Designing a minibinder against OARD1

The target is the ADP-ribose glycohydrolase OARD1.

Target sequence: MAGSPNEDSEGSRITYVKGDLFACPQTDSLVHCISEDCRMGAGIAVLFKKKFGGVQELLNQQKKSGEVAVLKRDGRYIYYLITKKRASHKPTYENLRKSLEAMKSHCLKNGVTDLSMPRIGCGLDRLQWENVSAIIEEVFEATDIRITVYTL

Starting binder: MVLSPEEVFELLKRLLEEVGIEVNDEMFRQFFDDMREGYSDVDLEDPEELLYFAKDFFAIYFEMLSYRGVYPTSEQYDELVRLFKEEIQ

Every structure and binding outcome here is a prediction, and nothing has been measured.

The first mutant combines D34Y in the binder's helix 2 with E63R in helix 3. Put simply, it is predicted to stick far less tightly than the start. D34 rests against the target's A42, while E63 only grazes the target's H32, C122 and L124. The mutant has no reliable pose, so contacts cannot tell us which bulkier side chain hurts.

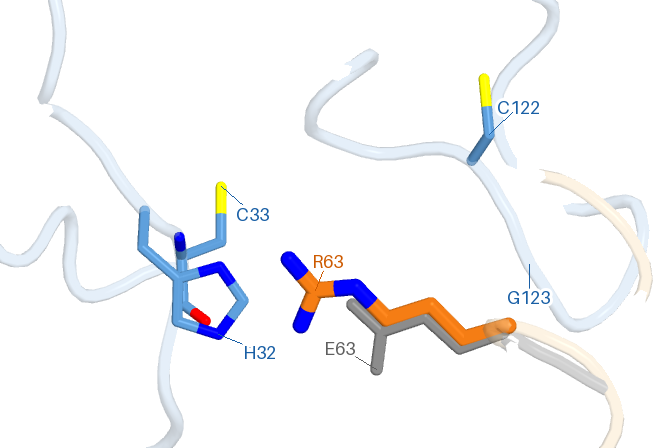
E63R overlaid on the earlier pose, with the old side chain gray, the new one orange and target H32, C33, C122 and G123 blue. Dashes in these pictures mark polar contacts in a single prediction; the text counts only contacts that most of the models share.

So here's the deal with M35W, in helix 2: predicted binding is worse. Methionine lies against the target's A42, and a rigid tryptophan may not fit there, though the mutant's placement is too uncertain to say.

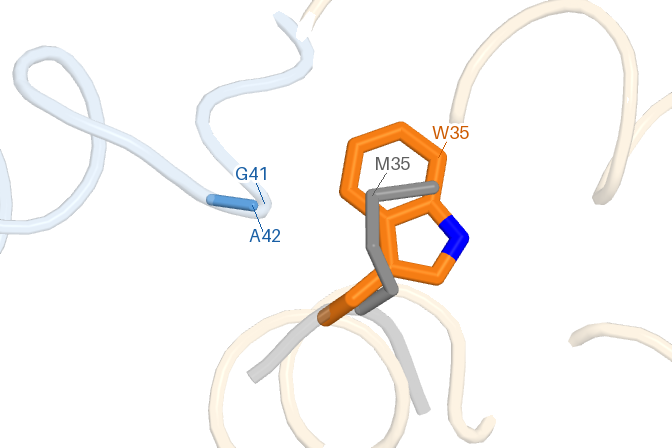
M35W beside target G41 and A42.

Relative to the start, Y52R with S66A in helix 3 seems to strongly disfavor the modelled complex. Y52 hydrogen-bonds to the target's R39 and leans on its R86, while S66 touches its C122. No trustworthy pose emerges, but adding an arginine beside two others could cause repulsion.

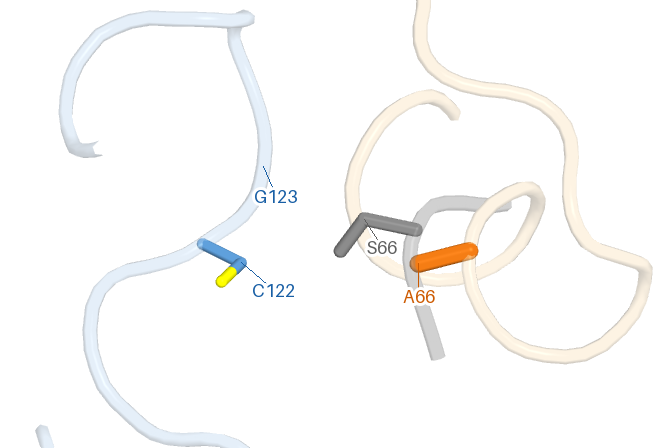
S66A overlaid on the earlier pose, near target C122 and G123.

D56E, in helix 3, makes the binder stick more tightly in the prediction. Position 56 trades a salt bridge with the target's R86 for a hydrogen bond to its A87 backbone, and keeps its bonds to target S88. Glutamate's extra reach may outweigh sitting near the target's like-charged D37. The binder's M64 also meets target G43, and its Y67 pairs backbones with target L152. This becomes the best design so far.

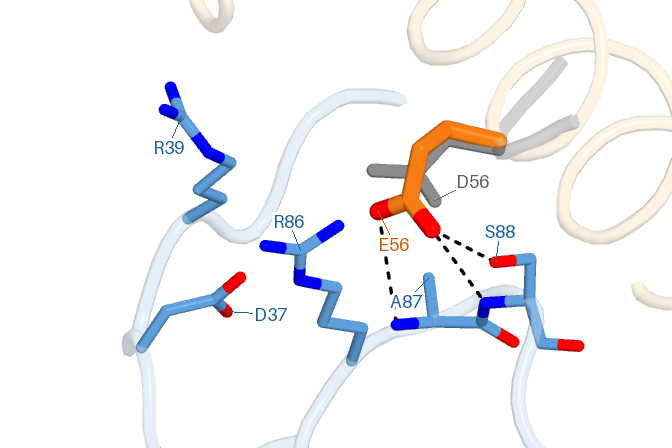
D56E among target D37, R39, R86, A87 and S88.

Here's the deal with E56M plus Y67G: expected binding is far worse, with no dependable pose. Methionine cannot reproduce glutamate's hydrogen bonds, and glycine removes a helix 3 ring that touches the target's H32, I44 and P118. Either loss could be responsible.

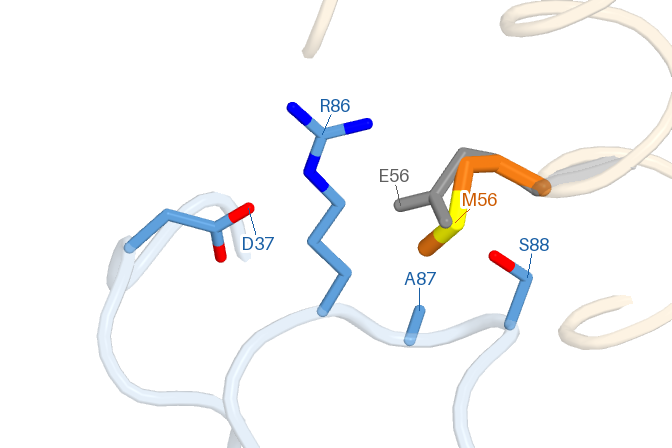
E56M overlaid on the earlier pose, near target D37, R86, A87 and S88.

Relative to the best design so far, I60K in helix 3 with Y77L in helix 4 is predicted to disfavor binding. Lysine gives up isoleucine's contact with the target's A42 and bonds to its R39 backbone, while leucine still reaches target L124. The new bond apparently does not cover the pair's costs.

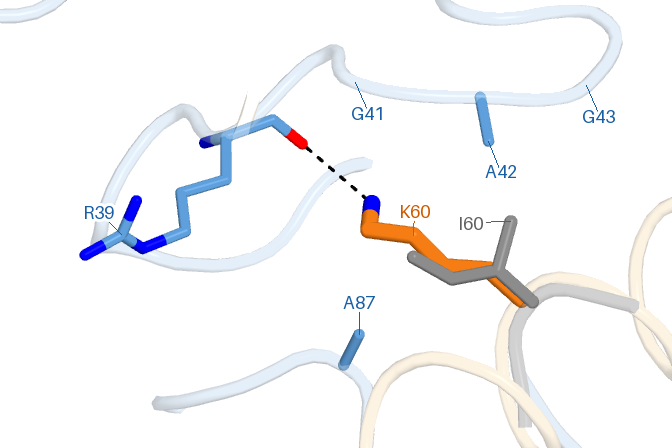
I60K near target R39, G41, A42 and A87.

Put simply, D34N should leave predicted binding about as it was. Asparagine keeps the contact with target A42 and loses V46, while the binder's Y67 picks up target L21. The charge seems dispensable in this design, and D34 stays.

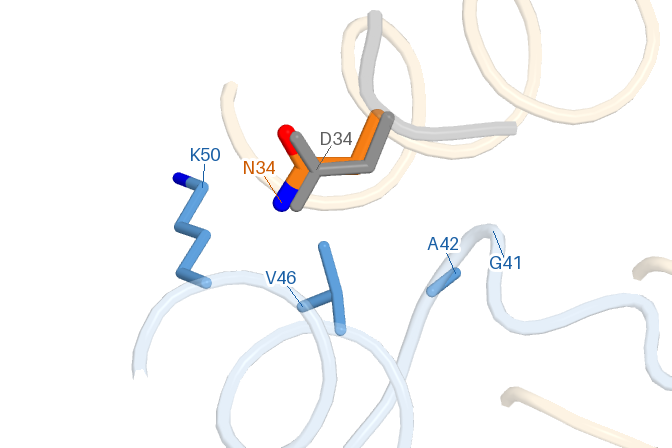
D34N near target A42, V46 and K50.

With M64D and S66N together in helix 3, computed binding is better. Aspartate sits against the target's G43, as methionine does. Serine only skims the target's C122 and G123, whereas the longer asparagine settles on C122 and hydrogen-bonds to the target's R119 backbone. The binder's Y67 and Y71 also gain contacts with target L21 and R119, respectively. The credit can't be split, and both swaps carry forward.

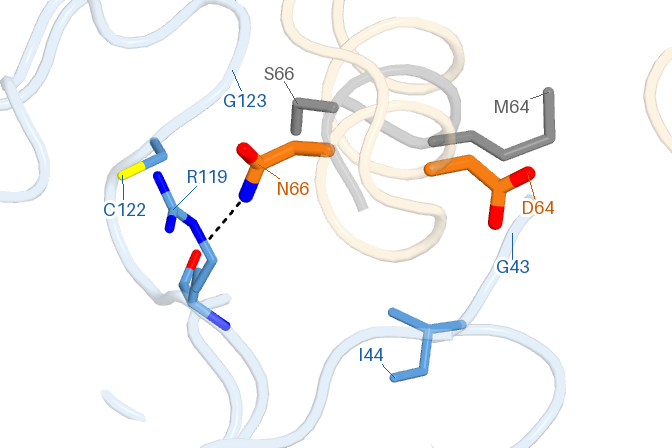
S66N and M64D with target G43, I44, R119, C122 and G123.

Against that new best, Y52F with E56D seems to disfavor the predicted complex. Phenylalanine lacks the hydroxyl that bonds to target R39. Aspartate regains the salt bridge with target R86, but the binder's N66 loses its bond to target R119. The lost hydrogen bonds may outweigh the restored charge pair.

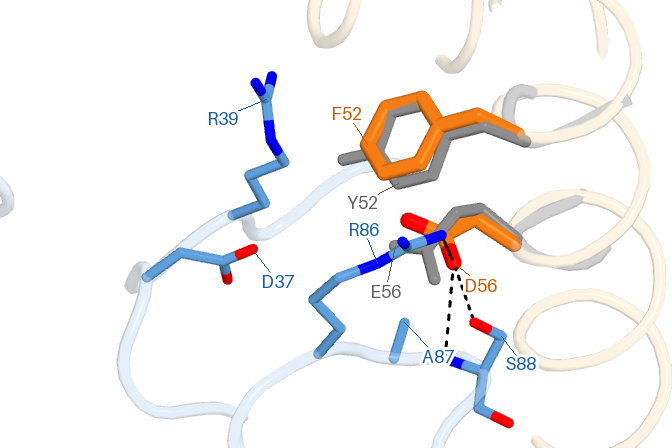
E56D and Y52F with target D37, R39, R86, A87 and S88.

Y52Q, paired with Y71F in a binder loop, is expected to loosen the grip. Glutamine leaves the target's R39 and R86 to bond with its S88, while phenylalanine stays against target R119. The binder's S74 even gains a bond to target D125, so new hydrogen bonds alone don't guarantee improvement.

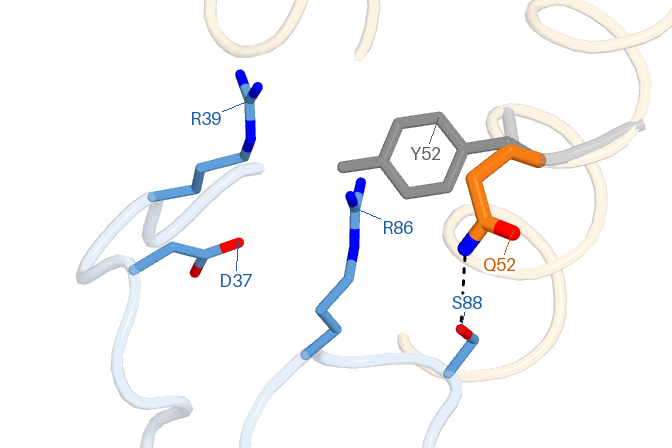
Y52Q among target D37, R39, R86 and S88.

So here's the deal with G38S in helix 2 plus I60E: the mutant is predicted to bind better. Serine keeps glycine's backbone bond to target R39 and adds hydrogen bonds to the target's K49 and G41 backbone. Glutamate leaves target A42, stays against A87 and also bonds to that G41 backbone, suggesting this loop welcomes polar partners.

Elsewhere, the binder's D34 gains a salt bridge with target K50, and its D64 bonds to the target's I44 backbone. Its Y52 loses the bond to target R39, and its Y67 leaves target P118. Both swaps join the best design so far.

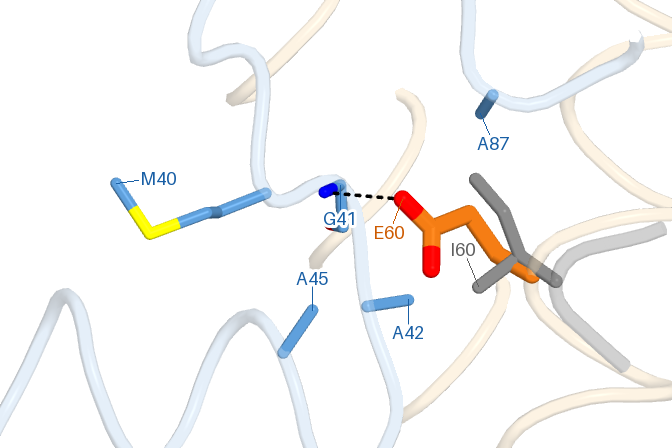
I60E beside target M40, G41, A42, A45 and A87.

Relative to that design, D34E with E56D strongly disfavors the computed complex. E34 trades the salt bridge with target K50 for a bond to the target's G43 backbone. D56 pairs with target R86 but loses the A87 backbone bond, and the binder's E60 fits less snugly at target G41. Both charges are unchanged, so side-chain length appears to matter.

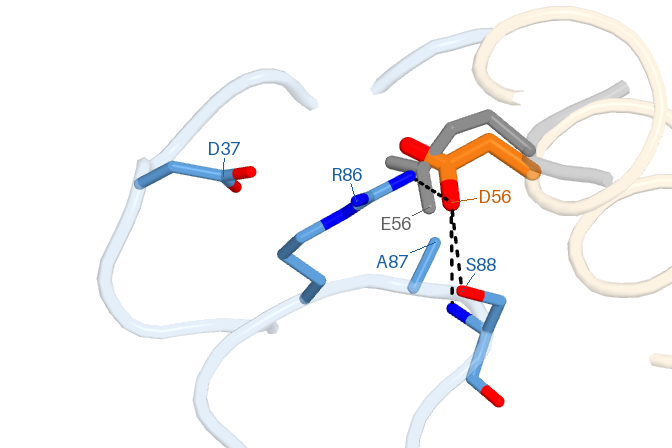
E56D with target D37, R86, A87 and S88.

Put simply, Y52F with A59L is predicted to make the binder stick far less tightly. Phenylalanine hardly reaches target R86, and position 59 shifts from the target's A87 and S88 to S88 and L124. The binder's E56 loses its bond to target A87, and its E60 loosens at target G41, perhaps because leucine crowds helix 3 away.

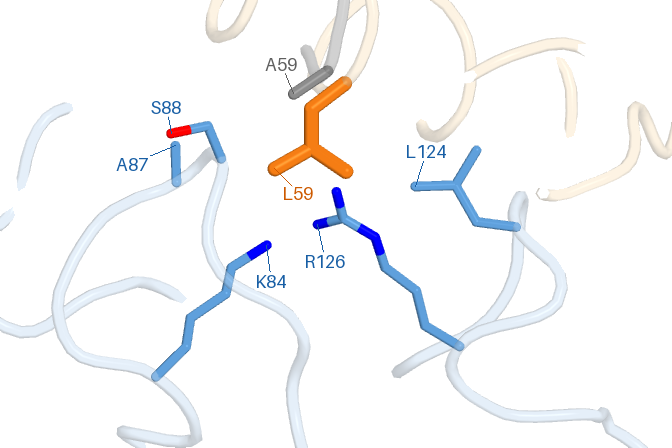
A59L among target K84, A87, S88, L124 and R126.

For Y67E plus R68M, modelled binding is far worse. Tyrosine nestles among the target's L21, I44, Y150 and L152, bonding to the backbones of L21 and L152. Glutamate keeps only I44, and probably suits this greasy patch poorly. Methionine also retains little of arginine's contact with target L152, and helix 2 loses contacts with target A42 and G43.

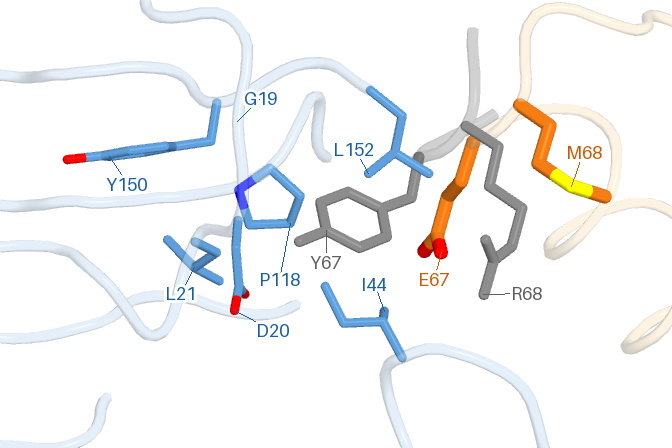
Y67E and R68M near target L21, I44, P118, Y150 and L152.

Compared with the best design so far, D41E in a binder loop with E63D seems to disfavor the predicted complex. Position 41 keeps its salt bridge with target R39, and position 63 still only brushes the target. The binder's E60 loosens at target G41 while its Y52 regains the bond to R39, so the contacts offer no clear explanation.

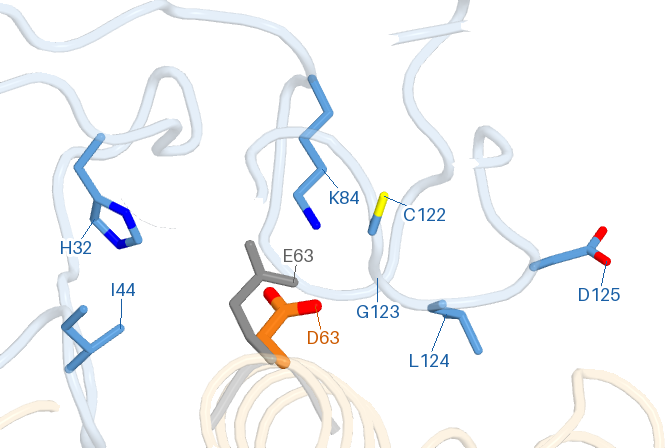
E63D near target I44, K84, C122, G123 and L124.

E60D with F62L, both in helix 3, makes the binder stick less tightly in the model. Aspartate seems too short to keep the bond to the target's G41 backbone, while leucine preserves the contact with target L124. The binder's N66 also loses its bond to target R119, and its Y67 shifts from target L21 toward P118 and T151.

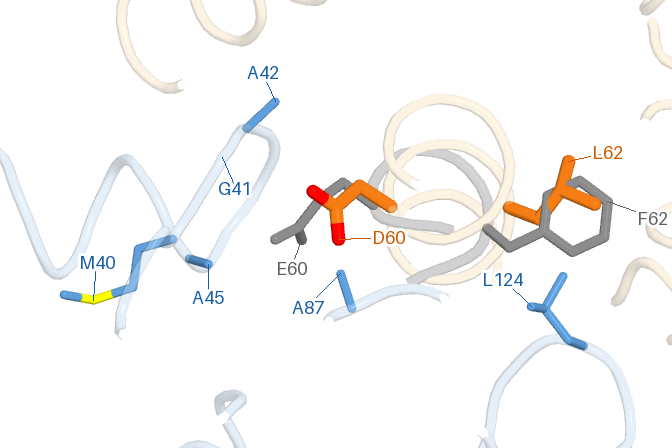
E60D and F62L with target G41, A42, A87 and L124.

Here's the deal with E56L plus A59S: predicted binding is far worse. Leucine touches target A87 but cannot make glutamate's hydrogen bonds, and serine has no stable contact where alanine meets target A87 and S88. The losses extend to the binder's D34 and E60, which lose their links to target K50 and G41, respectively.

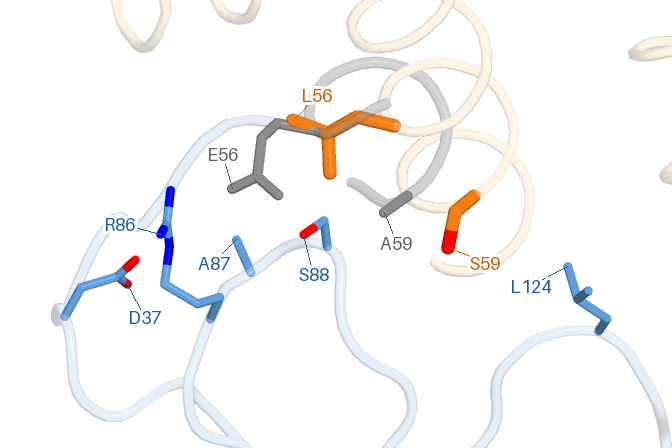
E56L and A59S with target D37, R86, A87, S88 and L124.

The overall best carries G38S, D56E, I60E, M64D and S66N. It has a confidently modelled interface and is predicted to bind far better than the start.

Final binder: MVLSPEEVFELLKRLLEEVGIEVNDEMFRQFFDDMRESYSDVDLEDPEELLYFAKEFFAEYFEDLNYRGVYPTSEQYDELVRLFKEEIQ

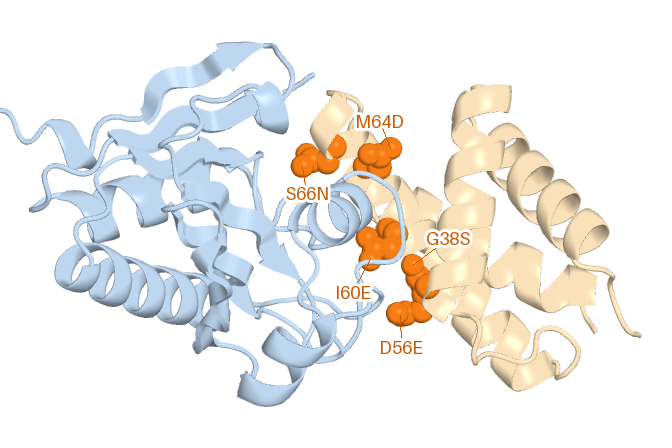
The final complex, with the target pale blue, the binder pale orange and changed side chains as orange spheres.

The predictions favor a binder whose polar side chains reach the backbone of this target's loops. The clearest case is glutamate at binder position 56, facing target A87 and S88, the only improvement isolated by a single swap. The others come in pairs: serine at 38 and glutamate at 60 for target G41, then aspartate at 64 and asparagine at 66 for the backbones of target I44 and R119.

Around these, the favored design keeps aromatic Y67 in the target's L21, I44, Y150 and L152 patch, Y52 against target R86, flexible M35 beside target A42, and small A59 by target A87. Its acidic D34 and D41 pair with target K50 and R39, while its F62 and Y77 cover target L124. The predictions discourage tryptophan at 35. With less certainty, since the swaps come paired, they also argue against bulk at 59, shorter acids at 56 or 60, hydrophobic residues at 56, and replacing the tyrosines at 52 or 67.